Student: How does a binder grip a site made of charged side chains, a few greasy patches and a loop that offers mostly backbone? The target is an arthropod 3-hydroxyacyl-CoA dehydrogenase, possibly just one domain, and the binder is a nanobody.

Target: MTHSFGKVIRTPETSDETYGKMMAWGNTIGKTTITCKDTPGFVVNRLLGPYLNEALKMLERGVATAQDIDTAMKLGAGYPMGPFELMDYIGLDTHKIVADGWHRKFPNSHTFRPSEILETMVAEGKLGVKSGEGFYKYDKSSKL

Starting nanobody: EVQLVESGGGLVQAGGSLRLSCVASGITLSTFQLAWYRQPPGNERDWVATIIRSAKVYADSVKGRFTVSRDNAKNTLYLQMNSLEPEDTATYYCWDSKRKIWGQGTLVTVSS

Predicted structure:
């Protein structure tokens, strides 16, 4: 019925909730209660989606390697994980679903254009930690 | 020493085609993350195309006209440029973002 902004409601199983849990657990002081129209995961996902997509564009344009971008964000901005480590942890297929959702919402936004490297890696089954390889390689006996 | 050497530039008329090569030496290409950039006269270097893993990514201005490829056995990155326009006039560089090295560049001039 009403289609106001902030209508996007996600269940705990959604990719929005996955991103929110990752950021919340990465900062022991960051457990501050916030007020928003939707779950706290909506705020985190709304900011994190564009951030991850911009990281993909930097990689695609050869600006830096995935490792260098991750290091820069951890050291320069204090992130507990860099963007490529985070995508490998969450799953590239999961991020692709989220990114495709944002692209449908904002089809004219350059930020939310589909990523060729993301699509290629998902098609090749390189999904991150759960598949043993994403942007990085992981031991098959993975220690989550 | 690790080096990147571009070749294949020259003068071509609008609508023509040119193929650039970037030969890598000193190590195997399989660990390279390679891109083509170009620097128009009096301007900064602009990204053109990247090949990373099996993905090929292009700047909007060259999509459908340019094709990036590589031959790992020859340690060579290629840029096939078709339907050239005067706006494509630039010095073309290959770039390895892992080792942070540029080639010396090869000049492409497209006349109207």
């Amino acid at each position: 019925m009403t289609h106001s902004f902030g209508k996007v409601i996600r269940t705990p199983e959604t990719s929005d909730e996955t991103y929110g849990k990752m950021m919340a657990w990465g900062n022991t002081i960051g457990k501050t209660t916030i007020t928003c129209k939707d779950t706290p995961g909506f705020v985190v996902n709304r900011l994190l989606g564009p951030y991850l997509n911009e990281a993909l564009k930097m990689l695609e344009r050869g600006v830096a390697t995935a490792q260098d971008i991750d290091t820069a964000m951890k050291l320069g901005a204090g992130y507990p994980m860099g963007p490529f480590e985070l995508m490998d942890y969450i799953g590239l297929d999961t991020h692709k679903i989220v990114a495709d959702g944002w692209h449908r919402k904002f089809p004219n936004s350059h930020t939310f254009r589909p990523s060729e490297i993301l699509e290629t890696m998902v098609a090749e089954g390189k999904l991150g930690v759960k598949s043993g390889e994403g942007f990085y390689k992981y031991d098959k006996s993975s220690k989550l | 020493e690790v080096q990147l050497v571009e070749s294949g530039g020259g003068l071509v008329q609008a609508g023509g085609s040119l193929r650039l090569s970037c030969v890598a030496s000193g190590i195997t290409l399989s660990t390279f993350q390679l891109a083509w950039y170009r620097q128009p006269p009096g301007n900064e270097r602009d990204w053109v195309a990247t090949i990373i893993r099996s993905a090929k990514v292009y700047a909007d201005s060259v999509k459908g006209r340019f094709t990036v490829s590589r031959d790992n056995a020859k340690n060579t990155l290629y840029l096939q440029m078709n339907s050239l326009e005067p706006e494509d006039t630039a010095t073309y560089y290959c770039w390895d973002s892992k080792r942070k090295i540029w080639g010396q560049g090869t000049l492409v001039t497209v006349s109207s």

Tutor: It needs partners for the backbone, nonpolar groups for the patches and complementary charges. Numbering each chain sequentially, the nanobody's Q33, Y37, T50 and W95 hydrogen-bond to the backbone of the target's E60 to A64 stretch. Its CDR2 lies against the target's helical L59, I117 and M121, while its R53, D60 and K100 form salt bridges with the target's E133, R113 and D68, respectively. All structures and outcomes here are computed, with each verdict resting on a modelled interface rather than an experiment.

Student: The first round is K56P in CDR2, where the lysine only grazes the target's E116. What happens?

Tutor: It brings a large predicted loss, so the starting sequence remains the working design. Proline grazes E116 too, and contacts do not explain the drop. Proline restricts the backbone and lacks an amide hydrogen, which may disturb the shape of CDR2.

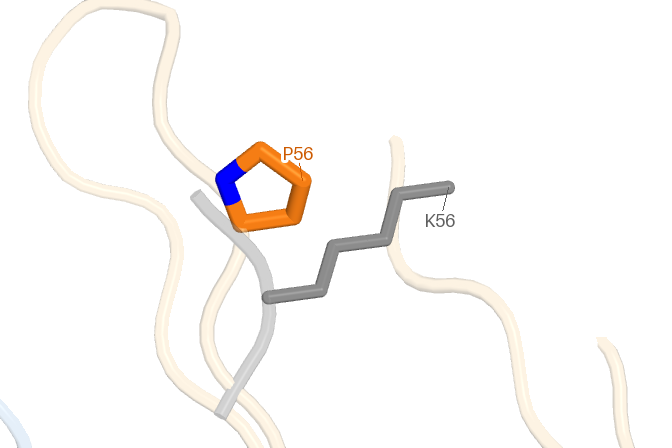
K56P has no target residue near enough to draw; close-ups show the old side chain in gray, the new one in orange and target residues in blue. In every panel, a dashed line is a polar contact in that particular model; only those that persist from model to model count as bonds in the text.

Student: What about I52R/S97M? I52 in CDR2 rests on the target's L59 and I117, and S97 in CDR3 on its G62 and A64.

Tutor: The pair gives a predicted loss and is dropped. R52 keeps I117 but leaves L59, while M97 touches the same residues as serine. The nanobody's Q33 loses its hydrogen bond to A64, and its R53 loses contact with the target's M121 and F135. A charge on a greasy patch or a long side chain against the loop could be responsible, but the two are not separated.

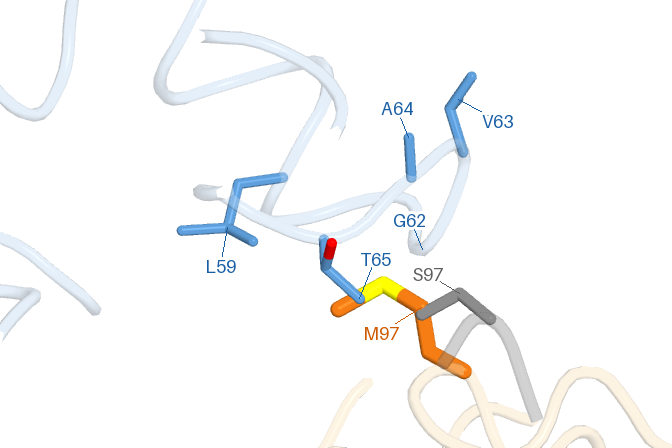
S97M is shown with target residues L59, G62, V63, A64 and T65.

Student: And S54D/V57P? In CDR2, S54 hydrogen-bonds to the target's E124, and V57 sits against its E60 and E116.

Tutor: The prediction is essentially unchanged, and neither is kept. D54 puts a negative charge near E124 in place of the hydrogen bond, while P57 retains both of valine's contacts. Proline is compact like valine, which may explain the tolerance, though opposing effects could also cancel.

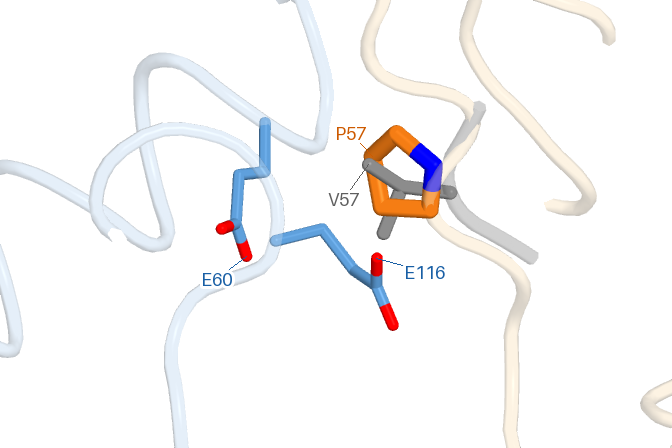
V57P is shown with target residues E60 and E116.

Student: Next is F32Y/R99K, in CDR1 and CDR3. Neither original residue touches the target consistently.

Tutor: This is a predicted gain, and both mutations enter the working design. Y32 just brushes the target's F135, and K99 makes no lasting contact. The nanobody's S97 gains a hydrogen bond to the backbone of the target's G62, while its R53 loses one to F135. The loops may settle a little differently, but the contacts offer no clear explanation, and neither mutation can be credited alone.

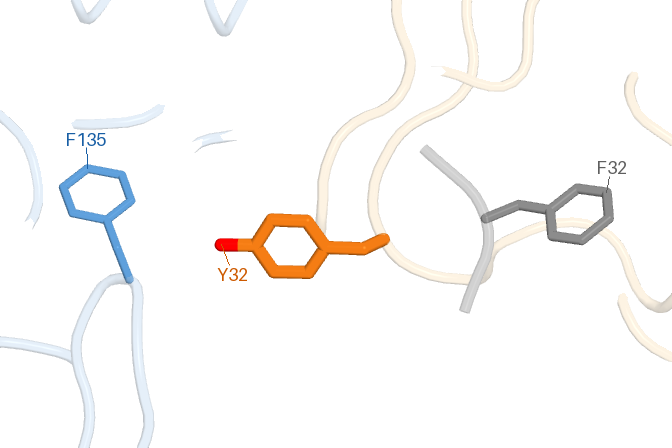
F32Y is shown near target F135, with the old binder laid onto the new pose.

Student: What does K98E do? This CDR3 lysine now only skims the target's T65.

Tutor: It makes no appreciable predicted difference, so lysine stays. Glutamate skims T65 in the same way. With no salt bridge at stake, the sign of this charge probably matters little.

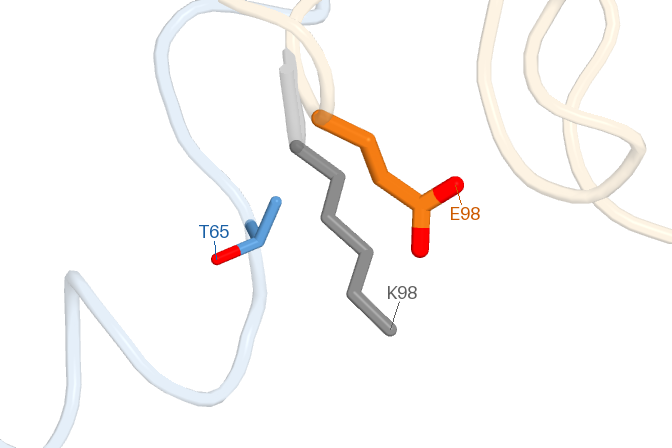
K98E is shown beside target T65.

Student: How about Y32F/T50R? Y32 brushes the target's F135, and T50 in CDR2 both leans on its E60 and hydrogen-bonds to that residue's backbone.

Tutor: The predicted loss is large, and the pair is discarded. The complex cannot be placed with confidence, so there are no new contacts to read. Arginine might seem a natural partner for glutamate, but threonine's bond is to the backbone, at close range, where a long side chain may not fit. The return to F32 could contribute too.

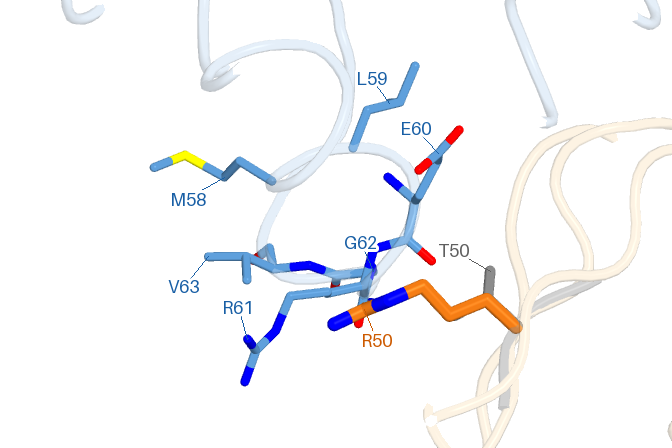
T50R is shown with target residues M58 to V63, the variant laid onto the earlier design's pose.

Student: And Y32F/T50D, which changes those same partners of the target's F135 and E60?

Tutor: Again there is a large predicted loss with no reliable pose, and the working design stands. Aspartate is short, but it cannot ordinarily donate a hydrogen bond and would bring negative charge toward E60. Since the starting nanobody is modelled in place with F32, losing threonine's small hydroxyl side chain is the likelier cause in both rounds, although neither isolates it.

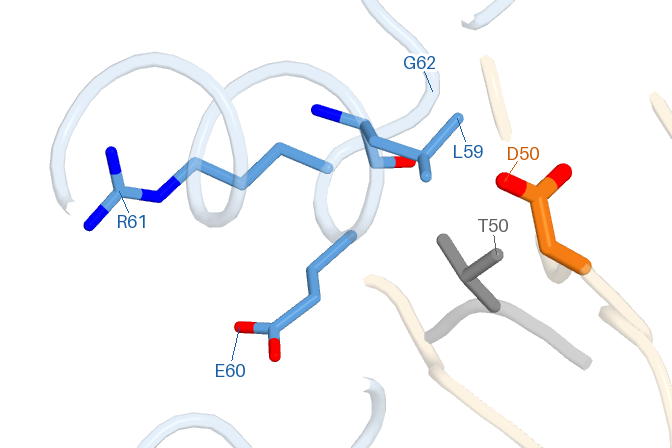
T50D is shown with target residues L59, E60, R61 and G62.

Student: Then comes S97N. The serine currently hydrogen-bonds to the backbone of the target's G62.

Tutor: That yields a predicted loss, and it is not carried forward. Asparagine lies against G62 and A64 and hydrogen-bonds to the A64 backbone, but the nanobody's Q33 loses its own bond there. The amide may simply displace an existing partner while giving up serine's bond. That Q33 bond also disappears in the variant containing M97.

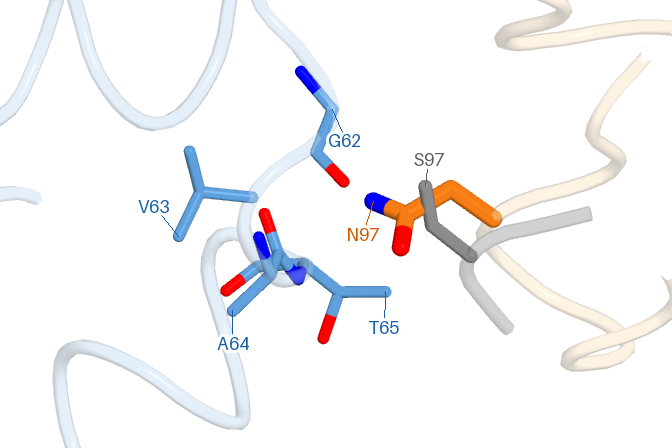
S97N is shown with target residues G62, V63, A64 and T65.

Student: What about S97V, replacing that same hydrogen-bond partner of the target's G62?

Tutor: Valine delivers a predicted gain and joins the working design. It nestles against the target's G62, A64 and T65, and the nanobody's Q33 keeps its bond. Glycine and alanine leave a shallow surface that a short, branched, nonpolar side chain can cover. That fit seems to be worth more than serine's hydrogen bond.

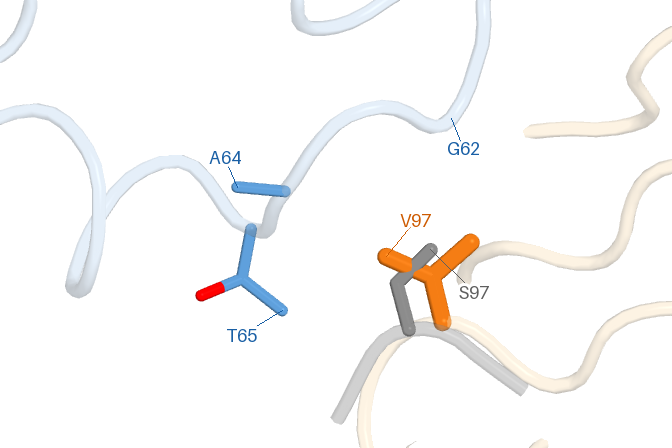
S97V is shown with target residues G62, A64 and T65.

Student: How does K98E fare with V97 next door? The lysine still has only a glancing contact with the target's T65.

Tutor: The prediction stays level, and K98 is retained. Glutamate makes the same faint contact. The nanobody's R53 loses a salt bridge that it makes with the target's E124 in the working design, without evident cost. Position 98 again looks peripheral.

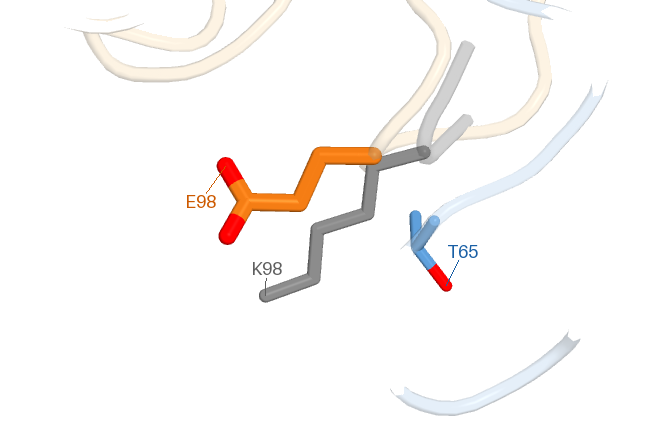
K98E is shown with target T65.

Student: And S54R, where serine hydrogen-bonds to the target's E124?

Tutor: There is no clear predicted change, so serine remains. Arginine forms a salt bridge with E124, while the nanobody's A55 loses contact with the target's T120. Those effects might offset each other. But the variant containing D54 is also level, which suggests that charge here has little influence, perhaps because water screens it.

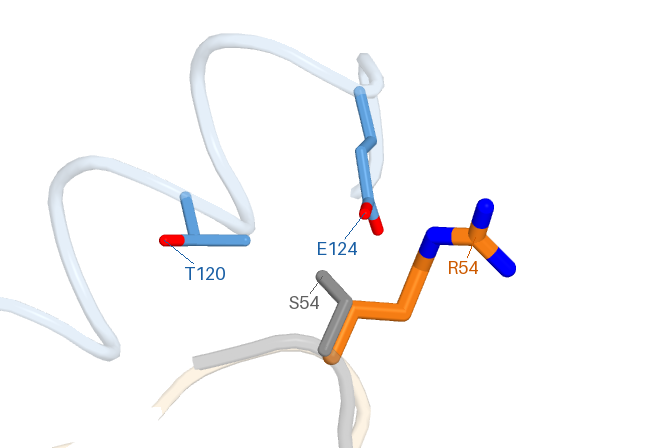
S54R is shown with target residues T120 and E124.

Student: What happens with I52V? The isoleucine covers the target's L59 and I117.

Tutor: The predicted result is about the same, and I52 stays. Valine reaches both residues, and the salt bridge from the nanobody's R53 to the target's E124 again drops out at no apparent cost. A branched hydrophobic side chain seems sufficient here even when it is one carbon shorter.

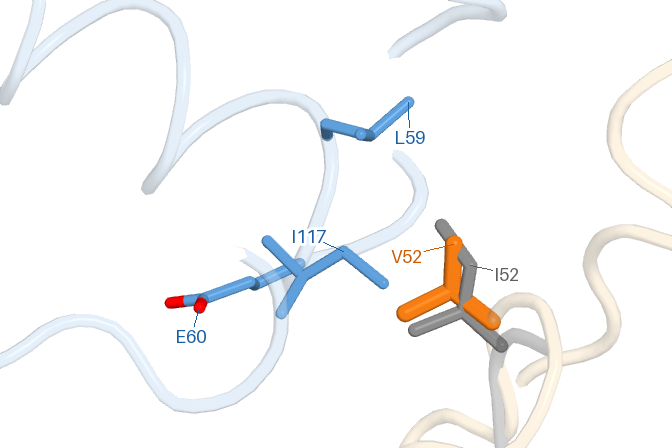
I52V is shown with target residues L59, E60 and I117.

Student: Now V57L/V97I. V57 lies on the target's E60 and E116, and V97 on its G62, A64 and T65.

Tutor: Together they cause a large predicted loss and are set aside. Both new residues keep the same partners, but the nanobody's A55 comes away from the target's I117. Extra bulk at either position may prop the surfaces apart, though this round alone cannot say which.

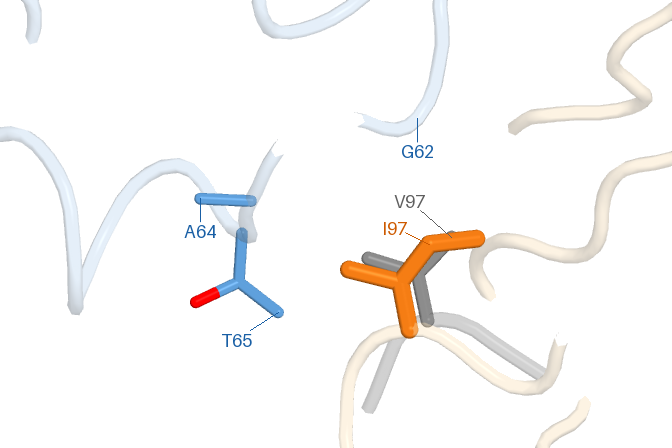
V97I is shown with target residues G62, A64 and T65.

Student: What about V57L alone, at that contact with the target's E60 and E116?

Tutor: It is a predicted loss, milder than the pair's, so V57 stays. Leucine touches both glutamates, but the nanobody's A55 leaves the target's I117 and T120. Leucine probably lifts CDR2 off the helix in a way that compact valine and proline do not. The steeper drop for the pair suggests that I97 adds its own penalty, at least alongside L57.

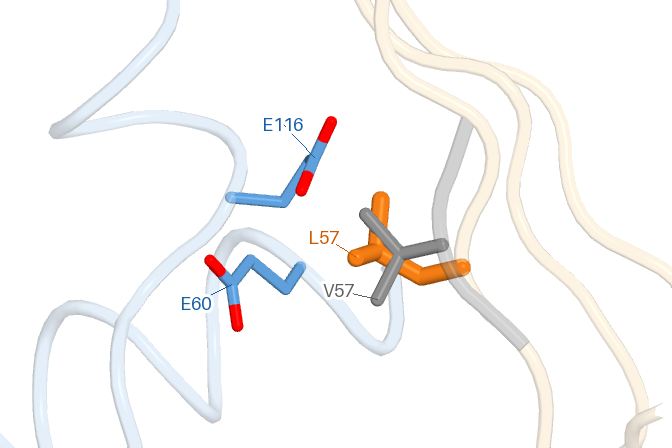
V57L is shown with target residues E60 and E116.

Student: And V97A, where valine spans the target's G62, A64 and T65?

Tutor: A predicted loss follows, and valine is kept. Alanine reaches only A64, presumably leaving the rest of that surface uncovered. Taken with the other variants, this points to a narrow preference for valine's size and shape.

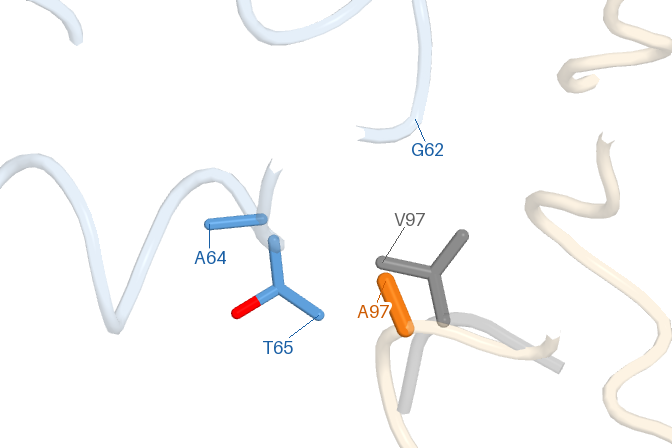
V97A is shown with target residues G62, A64 and T65.

Student: Which design comes out best overall?

Tutor: The one carrying F32Y/S97V/R99K, which shows a large predicted gain over the start and a confidently modelled interface.

Final nanobody: EVQLVESGGGLVQAGGSLRLSCVASGITLSTYQLAWYRQPPGNERDWVATIIRSAKVYADSVKGRFTVSRDNAKNTLYLQMNSLEPEDTATYYCWDVKKKIWGQGTLVTVSS

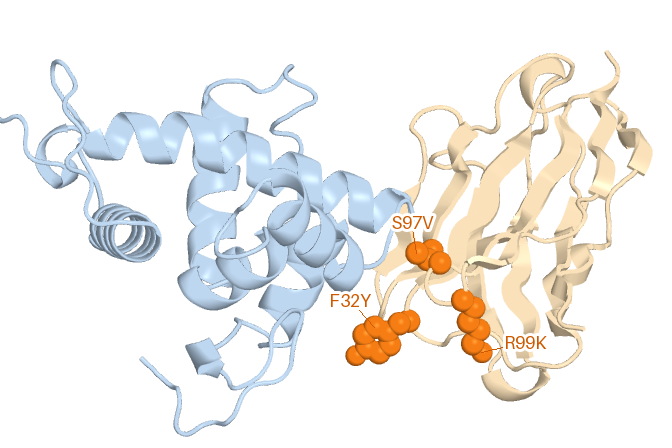
The whole final complex is shown with the target in pale blue, the binder in pale orange and the side chains that differ from the start as orange spheres.

Student: So what does this target want from a binder?

Tutor: The predictions favor a close fit around the target's L59 to T65 stretch. The nanobody's Q33, Y37, T50 and W95 supply backbone hydrogen bonds, and V97 covers the loop. In CDR2, they favor isoleucine or valine at 52 against the target's L59 and I117, and a compact residue at 57 that lets A55 rest on the helix. The nanobody's R53, D60 and K100 provide salt bridges, though they are never mutated here. Y32 and K99 are favored as a pair, while 54 and 98 appear tolerant of either charge.

They disfavor proline at 56, leucine at 57, and alanine or asparagine at 97. Charged residues at 50 or 52 and methionine or isoleucine at 97 also look risky, though that evidence comes only from paired mutations.